The target is the lectin domain of rat C-type lectin domain family 2 member D5.

Target sequence: VGNKCFYFNEIPSNWTLSQTLCKEQGAELARFDTEEELNFLRRYKGSSGYWFGLHRESSAHPWKWTDNTEYNNSVSIGGDEKHGFLSDNGFSSGRGYIVRKSICRKPNSY

Starting binder: EEEEEFEEYEKIVIEIDEDVNLTYLKQTFIFEDSNGNTLKLTLEYKKGKPLVIEIKSSGNPKKFRKEILEFVEDFKKRLKKLQ

In silico complex, binder last:
Amino acid sequence: VGNKCFYFNEIPSNWTLSQTLCKEQGAELARFDTEEELNFLRRYKGSSGYWFGLHRESSAHPWKWTDNTEYNNSVSIGGDEKHGFLSDNGFSSGRGYIVRKSICRKPNSY
Amino acid sequence: EEEEEFEEYEKIVIEIDEDVNLTYLKQTFIFEDSNGNTLKLTLEYKKGKPLVIEIKSSGNPKKFRKEILEFVEDFKKRLKKLQ
Repeated sequence: VGNKCFYFNEIPSNWTLSQTLCKEQGAELARFDTEEELNFLRRYKGSSGYWFGLHRESSAHPWKWTDNTEYNNSVSIGGDEKHGFLSDNGFSSGRGYIVRKSICRKPNSY
Repeated sequence: EEEEEFEEYEKIVIEIDEDVNLTYLKQTFIFEDSNGNTLKLTLEYKKGKPLVIEIKSSGNPKKFRKEILEFVEDFKKRLKKLQ
């Protein structure tokens, strides 16, 4: 489990429902910190945007992962919205009520 | 979109005997080990049809037997929650 391991939900849902669906299989919306992981996901994702595990209270607040740890901003996130999604061009932000496919990642059990 | 080239392909068809409150589900699992060997599992479920799992890998899929079995068992558990 120290390898790359991701689940792509191909049925669109809003951000909150997407997180709920991830949790139902023992996962969470995906966290990833590096361009290497981003490029890996780009190779395997479909052509649309996928929700992942970044959210914030407003454009004036720091981005946080779903466990509320602060995102280190290693990859810039485009736009002024409150929820992160992976686009063909990198990290973007969107309105959480919009339905998108999503990416889950199981937490490391260790 | 171009996909990473996979050398091996298998398809598993599993009949679902249970009456499940789920019309349609599609999920793709991507796994890459530390040596760069890759596994892509695509699960598609349509009510009234057998469950279809496509398996693509960069080498012999037997090396991913544990990952494949865990994915299938996890999905079966999720279906039971939807009865």

All structures and binding effects here are predicted from computer models, not measured.

## Mutant 1: positions 27 and 31

Q: Binder Gln27 hydrogen-bonds to target Asn9 and Gln25 and touches Tyr7, while binder Phe31 rests on target Asn3 and Cys5. Would changing glutamine 27 to arginine and phenylalanine 31 to serine disrupt binding?

A: Yes, predicted binding is badly disrupted. No reliable bound structure emerges, and neither mutation can be singled out.

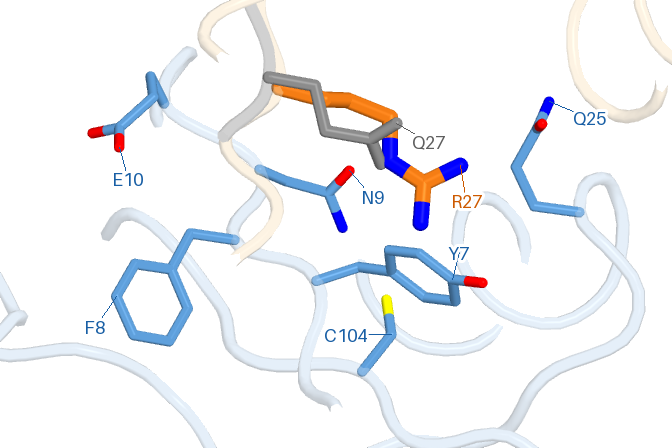
Glutamine 27 (gray) to arginine (orange), near target Tyr7, Asn9 and Gln25 (blue). Throughout, dashed lines are the polar contacts of just the one model drawn; a bond that most other predictions lack is treated as absent in the text.

## Mutant 2: positions 29 and 34

Q: Binder Phe29 lies against target Cys5 and Tyr7, and binder Ser34's backbone hydrogen-bonds to target Asn3. Does changing phenylalanine 29 to glycine and serine 34 to glutamate affect binding?

A: It seems to: predicted binding weakens sharply, with no convincing complex. Glycine removes the ring and may loosen the binder's second strand, though the glutamate could also contribute.

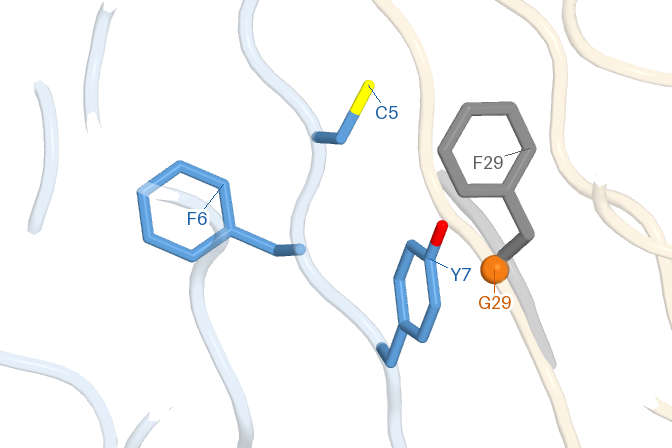
Phenylalanine 29 to glycine, beside target Cys5, Phe6 and Tyr7.

## Mutant 3: position 31

Q: Binder Phe31 touches target Asn3 and Cys5. Is binding better after changing just phenylalanine 31 to leucine, or not?

A: No, it's predicted to be much worse. Leucine keeps target Cys5 but loses Asn3, perhaps because it covers less surface.

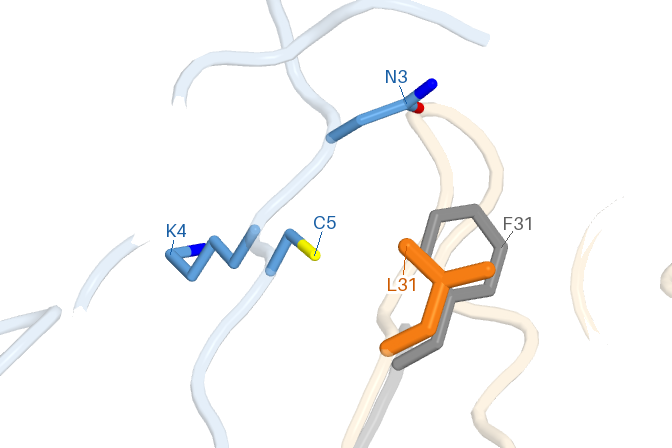
Phenylalanine 31 to leucine, beside target Asn3, Lys4 and Cys5.

## Mutant 4: positions 29 and 71

Q: Binder Phe29 meets target Cys5 and Tyr7, and Phe71, on the binder's helix, also meets Tyr7. Would changing phenylalanines 29 and 71 to tyrosine disrupt binding?

A: Yes, severely, according to the prediction. The binder can't be placed reliably, possibly because an added hydroxyl is costly to bury here.

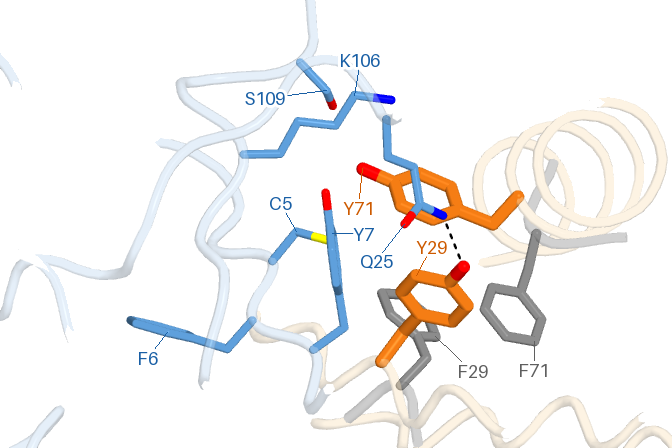
Phenylalanines 29 and 71 to tyrosine, around target Cys5, Tyr7 and Gln25.

## Mutant 5: position 28

Q: Thr28, in the binder's second strand, pairs backbone to backbone with target Phe8. Does changing threonine 28 to phenylalanine affect binding?

A: It seems to: predicted binding improves, and this mutant replaces the starting design as the baseline. The pairing stays, and the ring settles against target Phe8 and Glu10, probably burying more surface than threonine can.

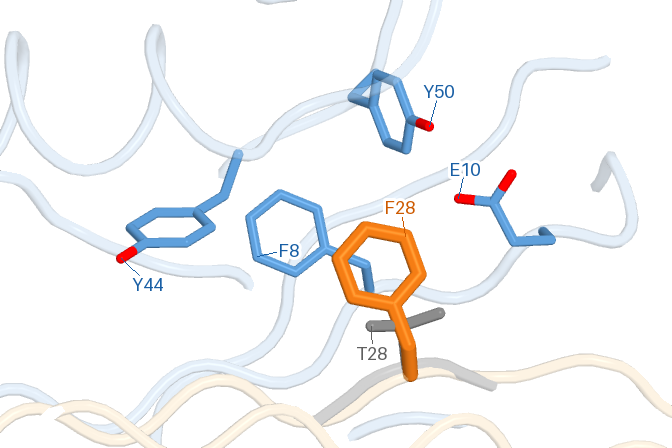
Threonine 28 to phenylalanine, near target Phe8 and Glu10.

## Mutant 6: positions 1, 5 and 31

Q: Binder Glu1 and Glu5, in the opening loop, have no lasting target contacts, while Phe31 touches target Asn3 and Cys5. Is binding better after changing glutamate 1 to serine, glutamate 5 to aspartate and phenylalanine 31 to leucine?

A: Better, yes, in the prediction, and all three join the baseline. Binder Ser1's backbone hydrogen-bonds to target Arg43. Binder Asp5 forms a salt bridge with that arginine and hydrogen-bonds to target Tyr44, which binder Glu2 now touches. Leucine again meets only target Cys5. Since it hurts alone in mutant 3, the loop's gains may outweigh its cost.

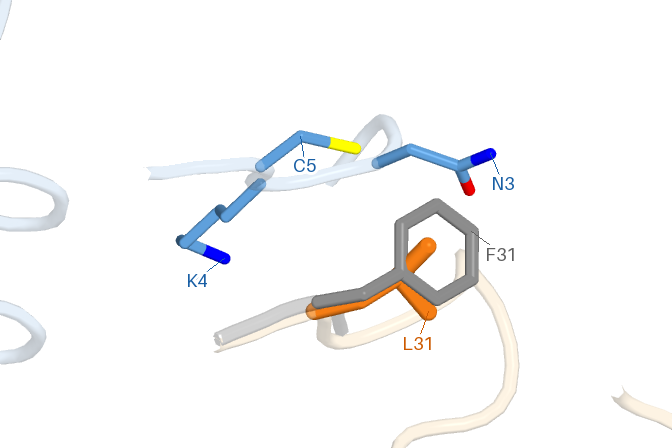
Phenylalanine 31 to leucine, with target Asn3, Lys4 and Cys5.

## Mutant 7: positions 2 and 38

Q: Binder Glu2 leans on target Tyr44, which Thr38, in the binder's third strand, only grazes. Would changing glutamate 2 to serine and threonine 38 to isoleucine disrupt binding?

A: No, it enhances predicted binding, and both are kept. Serine hydrogen-bonds to target Arg43's backbone and touches Arg43 and Tyr44. Isoleucine also meets Tyr44, plausibly giving that ring a better nonpolar partner.

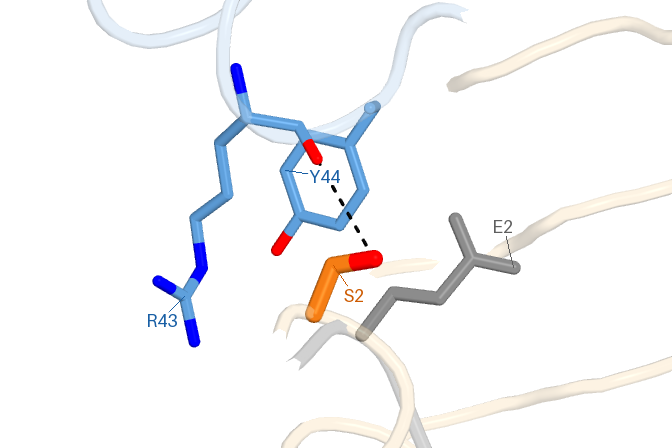
Glutamate 2 to serine, beside target Arg43 and Tyr44.

## Mutant 8: positions 32 and 71

Q: Binder Glu32 holds target Lys4 through backbone pairing and a salt bridge, and touches Phe40. Binder Phe71 meets target Tyr7. Does changing glutamate 32 to aspartate and phenylalanine 71 to leucine affect binding?

A: It seems to: predicted binding weakens. Leucine still reaches target Tyr7, and aspartate keeps the pairing and Phe40 contact, but the salt bridge disappears. Aspartate's shorter reach is a likely cause, though it isn't tested alone.

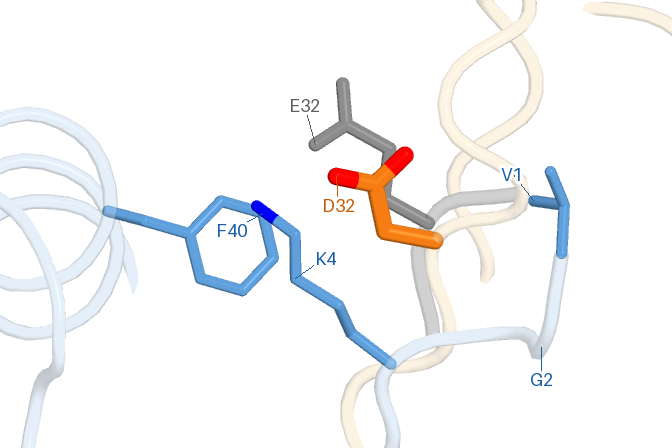
Glutamate 32 to aspartate, near target Lys4 and Phe40.

## Mutant 9: position 32

Q: Binder Glu32 offers target Lys4 an opposite charge and rests on Phe40. Is binding better after changing glutamate 32 to methionine, or not?

A: No, it's predicted to be far worse, with no dependable bound structure. Methionine is long but neutral, suggesting that the charge matters.

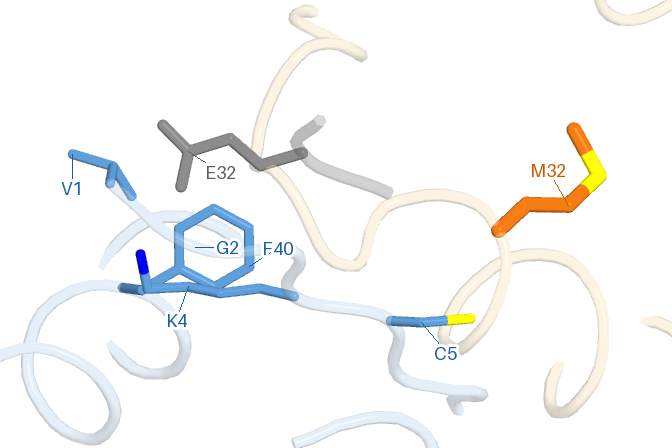
Glutamate 32 to methionine, overlaid on the baseline structure near target Lys4 and Phe40.

## Mutant 10: positions 33 and 38

Q: Binder Asp33 brushes target Gly2 and Asn3, and binder Ile38 sits against target Tyr44. Would changing aspartate 33 to tyrosine and isoleucine 38 to serine disrupt binding?

A: Yes, predicted binding drops steeply, and the binder's placement is uncertain. Small, polar serine probably gives up the Tyr44 packing, though the new tyrosine may share the blame.

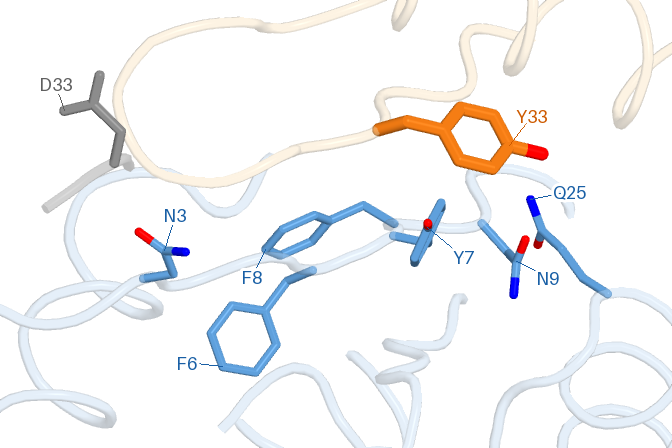
Aspartate 33 to tyrosine, overlaid on the baseline structure with target Asn3, Phe6 and Tyr7.

## Mutant 11: position 32

Q: Binder Glu32 contacts target Lys4 and Phe40. Does changing glutamate 32 to leucine affect binding?

A: It seems to: predicted binding weakens greatly, and no trustworthy complex forms. Leucine might suit Phe40, but it cannot replace the salt bridge.

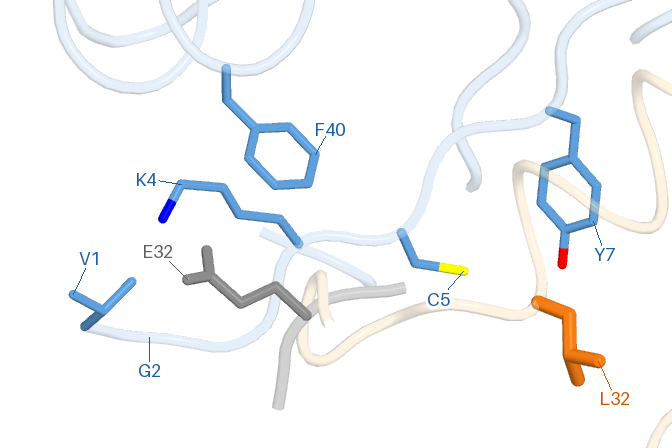
Glutamate 32 to leucine, overlaid on the baseline structure near target Lys4 and Phe40.

## Mutant 12: positions 27 and 30

Q: Binder Gln27 hydrogen-bonds to target Asn9 and Gln25. Binder Ile30 pairs with target Phe6's backbone and nestles among Phe8, Phe40 and Tyr44. Is binding better after changing glutamine 27 to arginine and isoleucine 30 to valine?

A: Better, yes, as modelled, and both enter the baseline. Arginine keeps the bond to target Asn9 and lies against Gln25, while valine retains isoleucine's partners. Elsewhere, binder Arg78 and Lys81 gain salt bridges to target Glu24, which may explain the improvement. Arginine's acceptance here hints that serine is the problem in mutant 1.

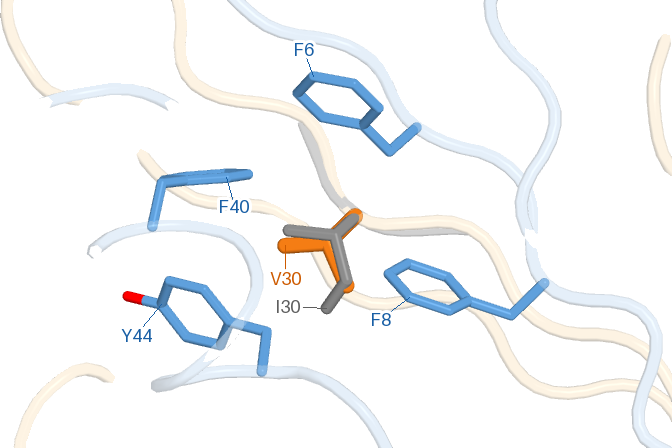
Isoleucine 30 to valine, among target Phe6, Phe8, Phe40 and Tyr44.

## Mutant 13: positions 6, 25 and 29

Q: Binder Phe6 touches target Tyr44, binder Leu25 skims target Ile11, and binder Phe29 meets target Tyr7. Would changing phenylalanine 6 to valine, leucine 25 to methionine and phenylalanine 29 to histidine disrupt binding?

A: Yes, predicted binding suffers badly, leaving no clear bound arrangement. Poorer packing around the target's tyrosines is plausible, but the individual effects can't be separated.

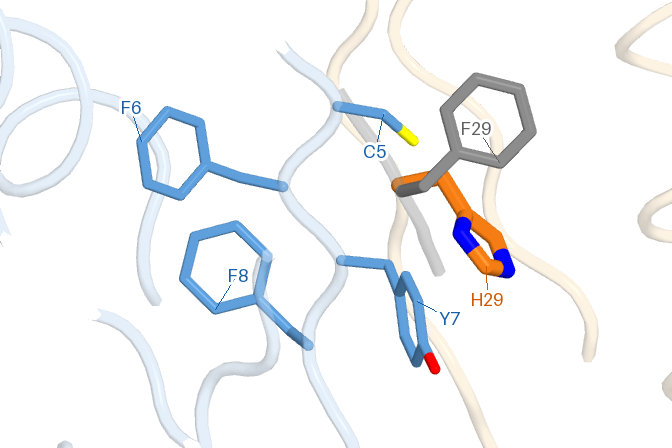
Phenylalanine 29 to histidine, beside target Cys5 and Tyr7.

## Mutant 14: positions 27, 30 and 33

Q: Binder Arg27 contacts target Asn9 and Gln25, binder Val30 sits among the target's aromatic rings, and binder Asp33 grazes target Gly2 and Asn3. Does changing arginine 27 to threonine, valine 30 to leucine and aspartate 33 to phenylalanine affect binding?

A: It seems to: predicted binding is far weaker, with no reliable contacts to explain why. One possibility is that leucine, lacking valine's beta branch, suits the strand less well.

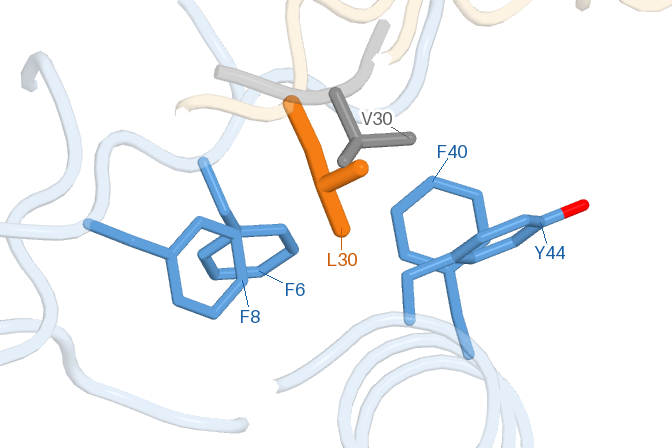
Valine 30 to leucine, overlaid on the baseline structure among target Phe6, Phe8, Phe40 and Tyr44.

## Mutant 15: positions 25 and 32

Q: Binder Leu25 hardly reaches target Ile11. Binder Glu32 pairs with the backbones of target Asn3 and Lys4, salt-bridges Lys4 and touches Phe40. Is binding better after changing leucine 25 to methionine and glutamate 32 to tyrosine?

A: No, it's computed to be much worse. Methionine finds no steady partner. Tyrosine lies against target Lys4 and Phe40 but loses the salt bridge and Asn3 pairing, apparently a poor trade.

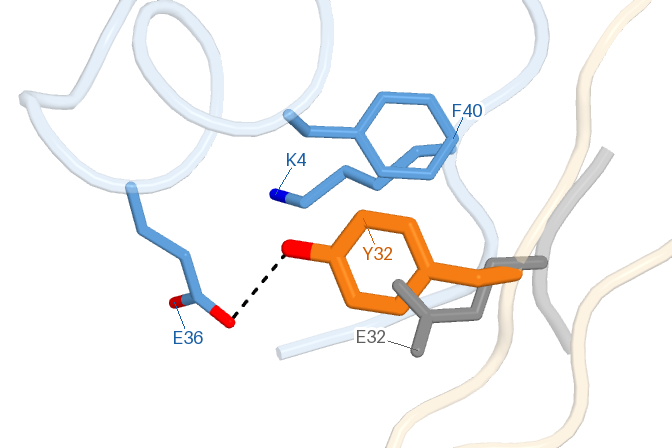
Glutamate 32 to tyrosine, near target Lys4, Glu36 and Phe40.

## Mutant 16: positions 27 and 32

Q: Binder Arg27 hydrogen-bonds to target Asn9, and binder Glu32 salt-bridges target Lys4. Would changing arginine 27 to phenylalanine and glutamate 32 to methionine disrupt binding?

A: Yes, predicted binding is heavily disrupted. Phenylalanine only brushes target Phe8, Asn9 and Glu10, while methionine keeps the Lys4 backbone pairing and Phe40 contact. Losing both polar side-chain links probably contributes.

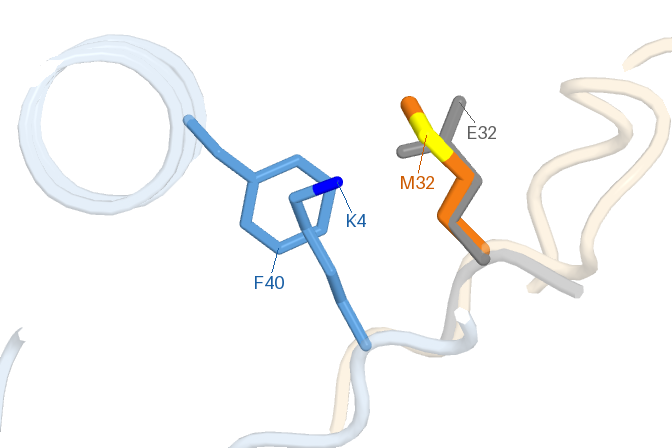
Glutamate 32 to methionine, beside target Lys4 and Phe40.

## What this target wants

The best design is mutant 12, predicted to bind far better than the start: SSEEDFEEYEKIVIEIDEDVNLTYLKRFFVLEDSNGNILKLTLEYKKGKPLVIEIKSSGNPKKFRKEILEFVEDFKKRLKKLQ

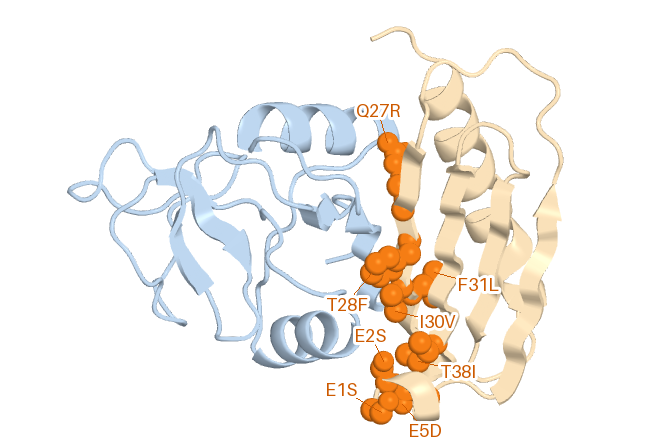
The final complex, with the target pale blue, the binder pale orange and mutated side chains as orange spheres.

The predictions favor a binder strand whose positions 26, 28, 30 and 32 pair with the backbones of target Glu10, Phe8, Phe6 and Lys4. Along that strand, they favor phenylalanine at 28, beta-branched valine or isoleucine at 30, and a long hydrogen-bond donor at 27. Glutamate at 32 appears to supply both the charge and the reach for target Lys4.

Around the strand, they favor small polar and acidic residues at binder positions 1, 2 and 5 near target Arg43. Nonpolar binder residues 6 and 38 cover target Tyr44, binder phenylalanines 29 and 71 meet target Tyr7, and positive binder residues 78 and 81 face target Glu24.

Above all, the predictions argue against replacing binder Glu32. Shrinking binder Phe31 on its own is also costly, even though the final design carries leucine there. Replacing binder Phe29 or Phe71, or putting an aromatic ring at 33, looks risky too, though that evidence comes only from combined mutations.